# Substitutions in a nanobody modelled against an Xre/MbcA/ParS-like antitoxin

The starting design was a 124-residue nanobody with no reliably defined position on its target, an alphaproteobacterial antitoxin Xre/MbcA/ParS-like toxin-binding domain-containing protein. All structures and outcomes here are a model's predictions, plausible but untested by experiment.

Target sequence: MSIESTEVAKPQTRQFRRRVDKPRLTPDAAIRQGRVATLAWERLRDNDAVIAFLNTHADALGGRPLDVAISGEAGIAAVIAHLDATHPKG

Starting nanobody: QVQLVESGGGLVQAGDSLRLACAASGIKSILDDWGWFRQAPGKEREYIARINLFLDKEYYADSVKGRYTISRDNAKNTAYLQMNSLKPEDTANYYCAAGKYGPGSDDEEGYEYWGQGTQVTVSS

Predicted complex (target, then binder):
Amino acid sequence: MSIESTEVAKPQTRQFRRRVDKPRLTPDAAIRQGRVATLAWERLRDNDAVIAFLNTHADALGGRPLDVAISGEAGIAAVIAHLDATHPKG
Amino acid sequence: QVQLVESGGGLVQAGDSLRLACAASGIKSILDDWGWFRQAPGKEREYIARINLFLDKEYYADSVKGRYTISRDNAKNTAYLQMNSLKPEDTANYYCAAGKYGPGSDDEEGYEYWGQGTQVTVSS
Repeated sequence: MSIESTEVAKPQTRQFRRRVDKPRLTPDAAIRQGRVATLAWERLRDNDAVIAFLNTHADALGGRPLDVAISGEAGIAAVIAHLDATHPKG
Repeated sequence: QVQLVESGGGLVQAGDSLRLACAASGIKSILDDWGWFRQAPGKEREYIARINLFLDKEYYADSVKGRYTISRDNAKNTAYLQMNSLKPEDTANYYCAAGKYGPGSDDEEGYEYWGQGTQVTVSS
């Protein structure tokens, strides 16, 4: 048996029970949300600034930075470049 | 390091309300996904509520939907659980959890940090 953990047994049942009423992100988009939020935090060190930046439409990005970032790896790169251009601390 | 501390528990009567708070300290990264769990004596831990800084919809277990409200104060790195119309079956140790949102965040195993719990006892 190659089971790595004692808690591997029932992902399907647990996922079904915990699903919320609203659509949620795909696994890859969820990873990218966490990554862009972390990268923005590292630069801004302010929760409200991170929330404001990621949620405010940016013409240069063609949308909300959060939406651009979760669409793909190129999106994350573009958002971070935009953050560095608009918040040049340093 | 990062610590989550729950507060606001206590002994109340059926029908009462309580507000729990979960304050984070020692933070080294954004905590954008917060959850509340509870464990009654002799029972498995139950995932009861979740809030994410960027998602529009909170999650609530059916057992508490309509009676509990999760909220957050981003400036204070604090999450709250407002519990109304409490029943004896709500008696439990209540735990806060938080971390970075990612794969498995709909499961308790997706939280990086956990509080020590605060007891809520609802007498009939």

Numbering runs sequentially along each chain, without an antibody scheme. Every substitution was made in the nanobody and compared with the incumbent, the best design up to that point.

## Step 1: p.Leu55Met and p.Tyr101Ile

Predicted binding was reduced by p.Leu55Met in CDR2 with p.Tyr101Ile in CDR3. One made a side chain more flexible and the other removed an aromatic ring, but neither design docked convincingly, so no contacts explained the loss.

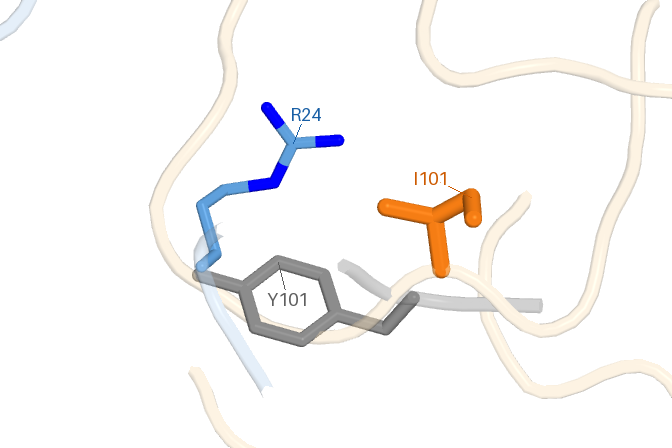
The p.Tyr101Ile site with target Arg24, the old binder overlaid on the new pose (old side chain gray, new orange, target blue). Throughout, dashed lines are the polar contacts of just the one model drawn; the discussion ignores those that don't recur across predictions.

## Step 2: p.Ile30Glu and p.Asp106Tyr

Combining p.Ile30Glu in CDR1 with p.Asp106Tyr in CDR3 gave a poorer predicted binder. One loop gained a negative charge and the other lost one, while the placement stayed uncertain.

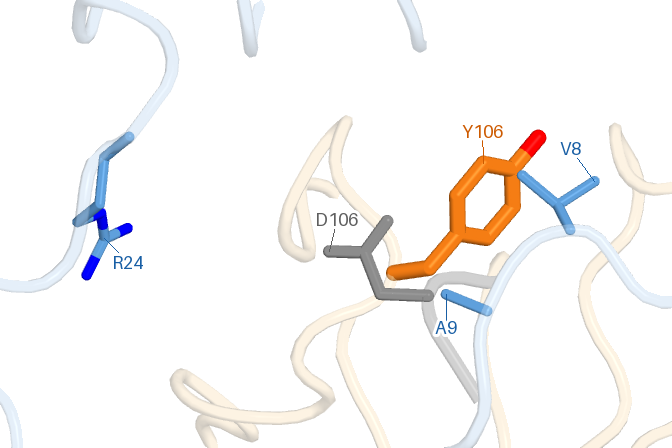
The p.Asp106Tyr site with target Val8, Ala9 and Arg24.

## Step 3: p.Tyr101Phe and p.Asp106Ser

The CDR3 pair p.Tyr101Phe and p.Asp106Ser was predicted to be harmful. It removed a phenolic hydroxyl and a carboxylate, again without a dependable pose to interpret.

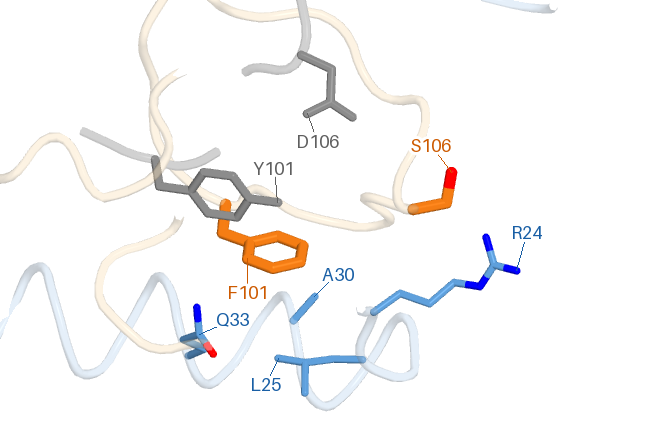
The p.Tyr101Phe and p.Asp106Ser sites with target Arg24, Leu25, Ala30 and Gln33.

## Step 4: p.Ser29Thr and p.Ile30Leu

With p.Ser29Thr and p.Ile30Leu in CDR1, the nanobody was expected to be a weaker binder. Both were conservative, and the unresolved pose offered no explanation. The starting design remained the incumbent.

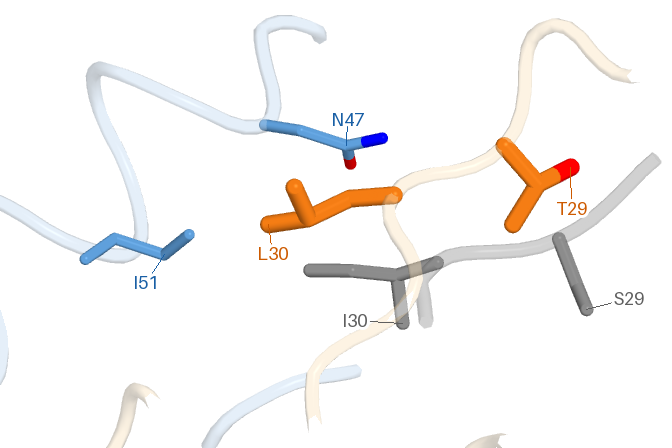
The p.Ser29Thr and p.Ile30Leu sites with target Asn47 and Ile51, the old binder overlaid on the new pose.

## Step 5: p.Phe54Val and p.Gly104Glu

Predicted binding was improved by p.Phe54Val in CDR2 with p.Gly104Glu in CDR3, and both were kept. A credible pose emerged, with Val54 resting against target Leu66 and forming a backbone hydrogen bond to target Asn55. Glu104 had no consistent partner. The smaller valine may have let CDR2 settle in, although replacing a flexible glycine could also have helped.

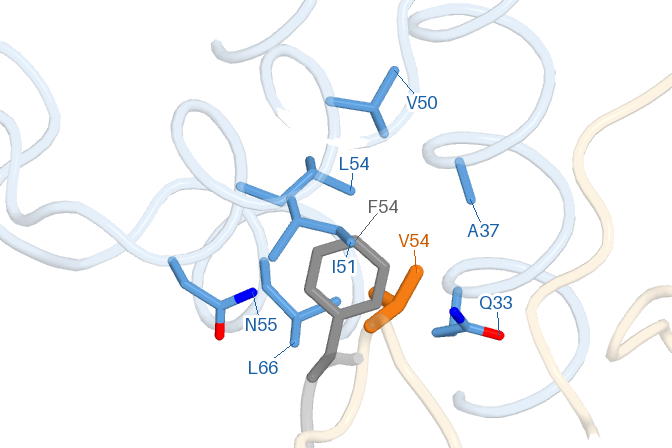
The p.Phe54Val site with target Gln33, Ala37, Val50, Ile51, Leu54, Asn55 and Leu66.

## Step 6: p.Lys28Thr and p.Asp32Ile

The CDR1 pair p.Lys28Thr and p.Asp32Ile produced a much better predicted binder, which became the incumbent. Position 28 only grazed target Trp41 before and after. Asp32 had brushed target Gln33 and Ala37, whereas Ile32 packed against Gln33, perhaps sparing the cost of burying a charge.

The nanobody also moved. Its Ser29 gained a hydrogen bond to target Thr38, its Ile30 met target Asn47, and its Tyr101 switched from target Gln33 to Gly34, while its Pro103 left target Ile31. Neither substitution could be credited alone.

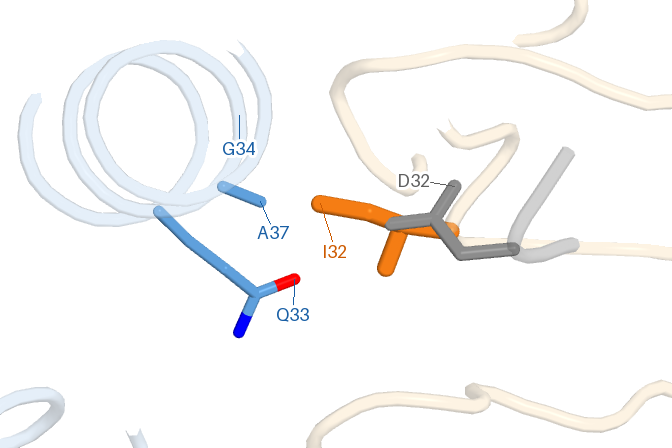
The p.Asp32Ile site with target Gln33, Gly34 and Ala37.

## Step 7: p.Ile30Leu and p.Asp106Tyr

Together, p.Ile30Leu and p.Asp106Tyr were predicted to be deleterious. Ile30 had nestled among target Ala37, Trp41, Asn47 and Val50, but in the shifted pose leucine reached only Trp41 and Asn47. Position 106 traded a glancing contact with target Arg19 for packing against Lys22. Leucine's different branching may have suited the pocket less well.

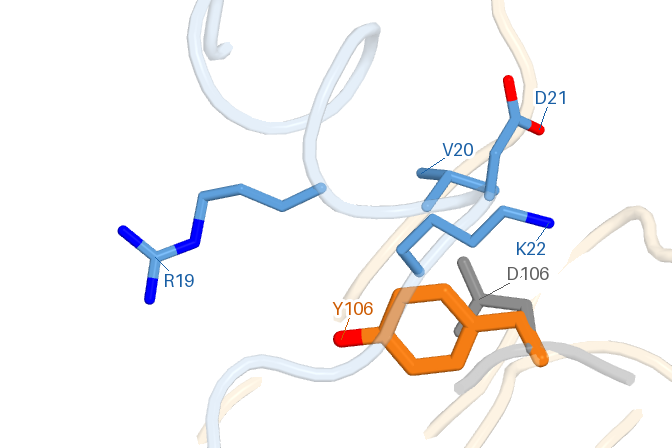
The p.Asp106Tyr site with target Arg19, Val20, Asp21 and Lys22, the old binder overlaid on the new pose.

## Step 8: p.Ile30Gln and p.Arg50Asp

Predicted binding was sharply reduced by p.Ile30Gln with p.Arg50Asp in CDR2, and the pose became unreliable. Arg50 had sat near the like-charged target Arg24, so reversing its charge looked reasonable. Any benefit may have been outweighed by putting a polar amide into Ile30's largely hydrophobic pocket.

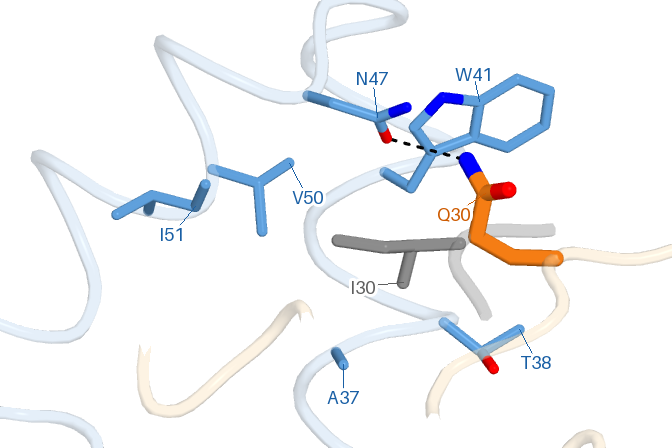
The p.Ile30Gln site with target Ala37, Thr38, Trp41, Asn47, Val50 and Ile51.

## Step 9: p.Val54Ala and p.Leu55Ala

The double substitution p.Val54Ala and p.Leu55Ala was expected to give a far weaker binder. Val54 had packed against target Leu54 and Leu66, with a backbone hydrogen bond to Asn55, while Leu55 only skimmed target Gln33 and Leu66. No clear docking survived, possibly because alanines offered too little hydrophobic surface.

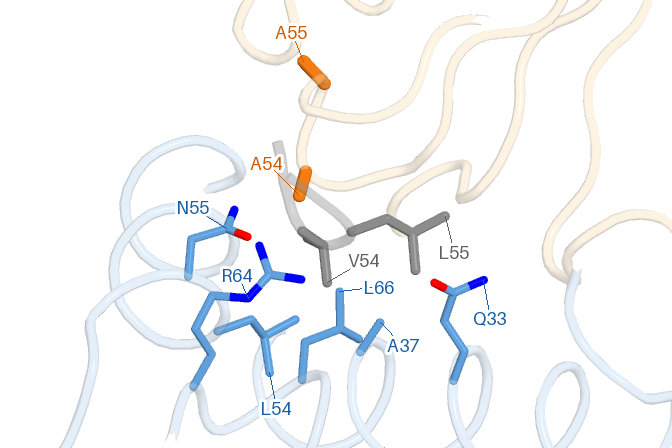
The p.Val54Ala and p.Leu55Ala sites with target Gln33, Ala37, Leu54, Asn55, Arg64 and Leu66.

## Step 10: p.Val54Thr and p.Asp106Trp

A poorer predicted binder resulted from p.Val54Thr with p.Asp106Trp. Thr54 still touched target Leu66 and hydrogen-bonded to Gln33, but lost valine's contacts with target Leu54 and Asn55. Trp106 found no stable partner. The shift brought the nanobody's Leu53 and Asn74 against target Ile51, which apparently did not compensate. Threonine resembles valine in shape, but its hydroxyl may have suited the leucine patch poorly.

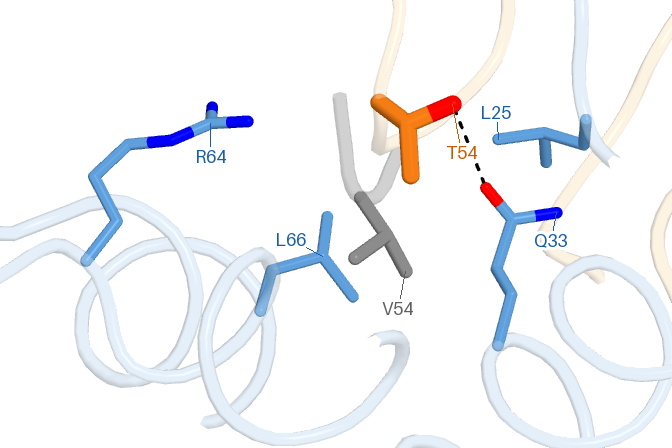
The p.Val54Thr site with target Leu25, Gln33, Arg64 and Leu66, the old binder overlaid on the new pose.

## Step 11: p.Ile30Val and p.Glu104Ile

Pairing p.Ile30Val with p.Glu104Ile was predicted to be harmful. The shorter Val30 touched target Ala37, Thr38 and Trp41 but no longer Asn47 or Val50. Glu104 had lain against target Pro27, whereas Ile104 met Ala30 and made a backbone hydrogen bond to Arg24.

Although the pose gained contacts elsewhere, the nanobody's Ser29 lost its hydrogen bond to target Thr38, and its Asn74 and Asn77 lost theirs to target Asn47. Those losses may have outweighed the gains.

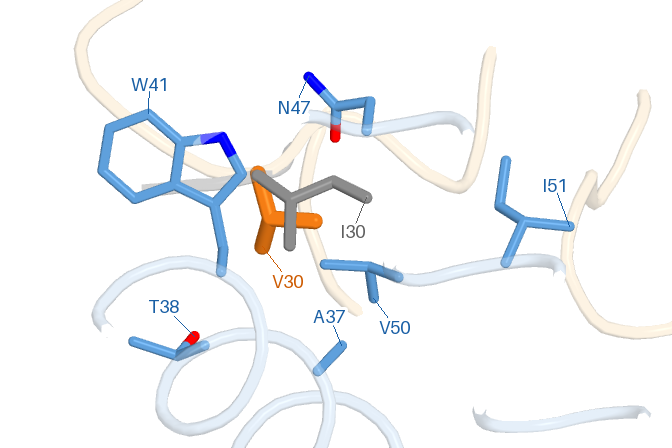
The p.Ile30Val site with target Ala37, Thr38, Trp41, Asn47, Val50 and Ile51.

## Step 12: p.Ile32His and p.Asp106Glu

The substitutions p.Ile32His and p.Asp106Glu were predicted to be strongly deleterious, leaving no trustworthy pose. Asp106 had only brushed target Arg19, and glutamate preserved its charge. The likelier cause was therefore a polar ring replacing the isoleucine that packed against target Gln33.

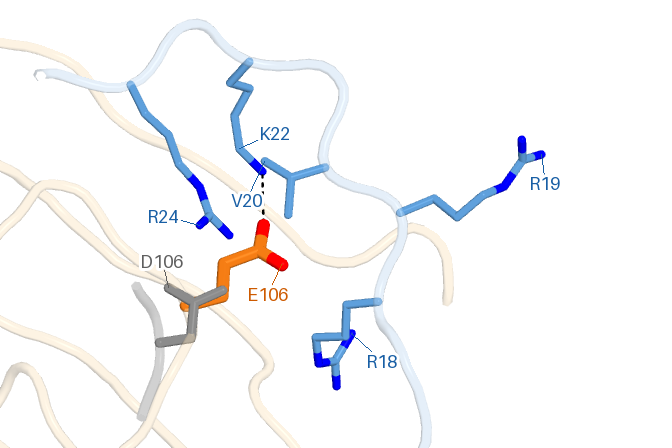
The p.Asp106Glu site with target Arg18, Arg19, Val20, Lys22 and Arg24.

## Step 13: p.Leu53Val and p.Leu55Asp

With p.Leu53Val and p.Leu55Asp in CDR2, the nanobody was expected to be a stronger binder, and it became the incumbent. Val53 packed against target Ile51, which leucine had scarcely reached. Position 55 stayed peripheral, adding a light touch on target Asn55 to those on Gln33 and Leu66.

As the pose adjusted, the nanobody's Ile30 and Asn74 also met target Ile51, though Asn74 lost a hydrogen bond to target Asp48. Closer packing around Ile51 plausibly accounted for the gain.

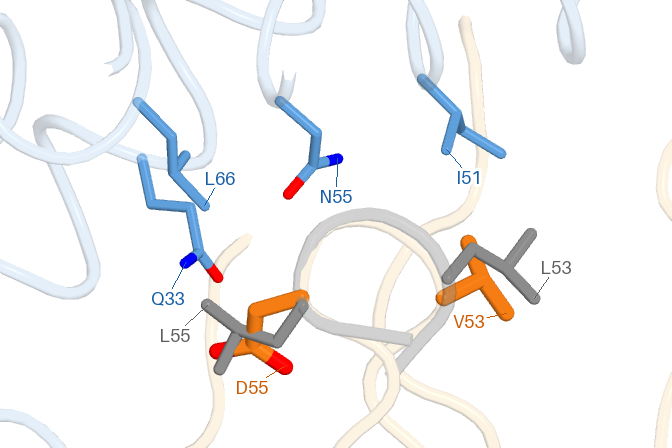
The p.Leu53Val and p.Leu55Asp sites with target Gln33, Ile51, Asn55 and Leu66.

## Step 14: p.Ile32Leu and p.Glu58Thr

Predicted binding was greatly reduced by p.Ile32Leu with p.Glu58Thr in CDR2. In a shifted pose, Leu32 kept the contact with target Gln33 and added Ala37, while position 58 lost a faint contact with target Val20. These small differences did not explain so large a drop.

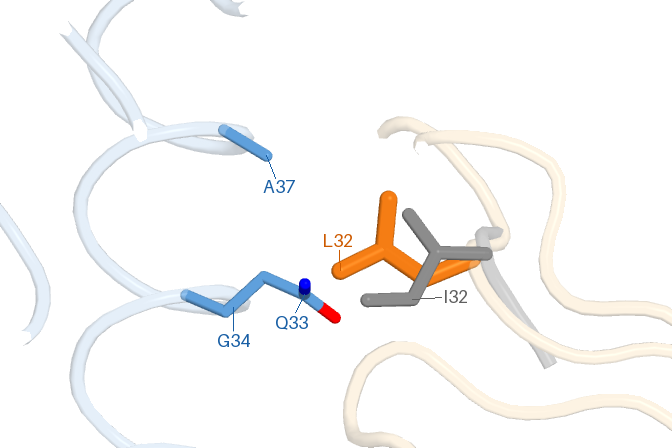
The p.Ile32Leu site with target Gln33, Gly34 and Ala37, the old binder overlaid on the new pose.

## Step 15: p.Tyr101Trp and p.Asp106Thr

The pair p.Tyr101Trp and p.Asp106Thr was predicted to be roughly neutral and was not kept. The larger ring extended position 101's packing from target Ile31 to Gly34 and Arg35, and the nanobody's Tyr59 reached target Pro23 as the pose moved. However, Asp106 had by now formed a salt bridge with target Arg24, and threonine merely grazed Lys22 and Arg24. The gains and loss may have cancelled.

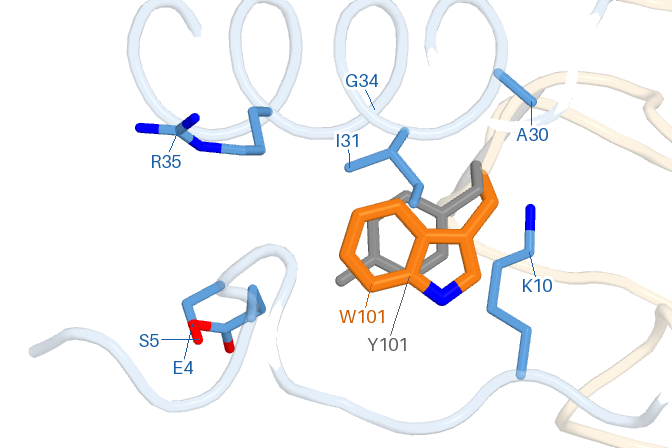
The p.Tyr101Trp site with target Ala30, Ile31, Gly34 and Arg35 among the residues drawn, the old binder overlaid on the new pose.

## Step 16: p.Ile30Gln and p.Asn52Arg

Combining p.Ile30Gln with p.Asn52Arg in CDR2 gave a far poorer predicted binder with no settled pose. Ile30 had filled the pocket of target Ala37, Trp41, Asn47, Val50 and Ile51, and Asn52 had hydrogen-bonded to target Gln33. The echo of step 8 cast suspicion on glutamine, though a bulky arginine could also have interfered.

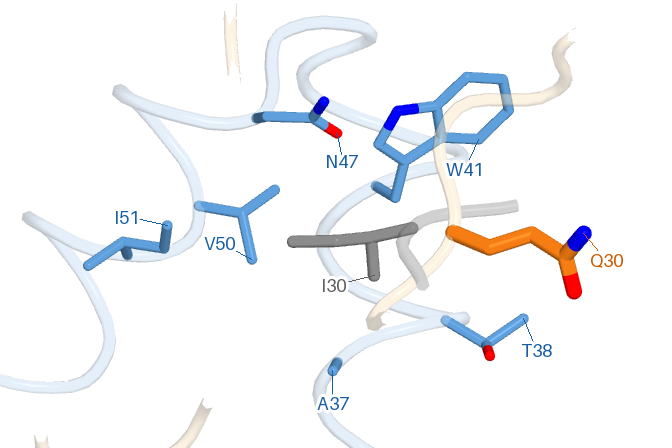
The p.Ile30Gln site with target Ala37, Thr38, Trp41, Asn47, Val50 and Ile51, the variant overlaid on the earlier pose.

## The resulting design

The best design came from step 13 and carried p.Lys28Thr, p.Asp32Ile, p.Leu53Val, p.Phe54Val, p.Leu55Asp and p.Gly104Glu. Its predicted binding was greatly improved over the start, although the modelled interface was only moderately certain.

Final nanobody: QVQLVESGGGLVQAGDSLRLACAASGITSILIDWGWFRQAPGKEREYIARINVVDDKEYYADSVKGRYTISRDNAKNTAYLQMNSLKPEDTANYYCAAGKYGPESDDEEGYEYWGQGTQVTVSS

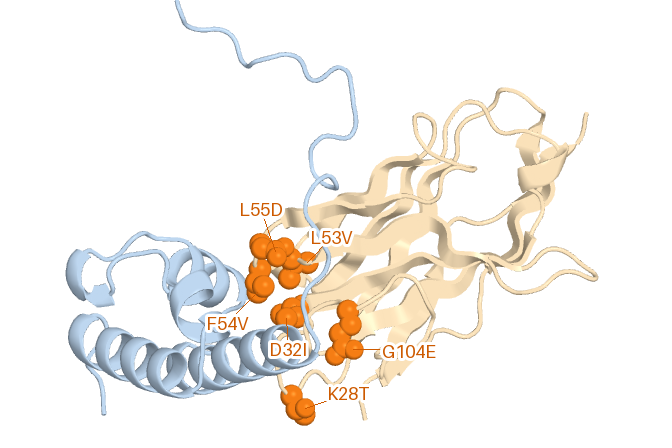
The final complex, with the target pale blue, the nanobody pale orange and side chains differing from the start as orange spheres.

## What the target wanted from a binder

The predictions favored branched aliphatic side chains on the target's helices: Ile30 in the pocket beside target Trp41, Ile32 against target Gln33, Val53 against target Ile51 and Val54 against target Leu66. Small polar residues surrounded them, with the nanobody's Ser29 hydrogen-bonding to target Thr38, its Asn52 to target Gln33, and its Asn74 and Asn77 to target Asn47.

In CDR3, the favored design placed an aromatic residue at 101 against target Ile31 and an acidic one at 106 beside target Arg24. The backbones of its Gly102 and Pro103 bonded to target Ala30 and Leu25, respectively. Its Arg50 and Lys65 remained near like charges, target Arg24 and Arg17.

The predictions argued against polar replacements at 30, 32 and 54, and against alanines at 54 and 55. Even close relatives of isoleucine fared worse at 30 and 32. Because substitutions always came in pairs, these position-by-position preferences remained inferences.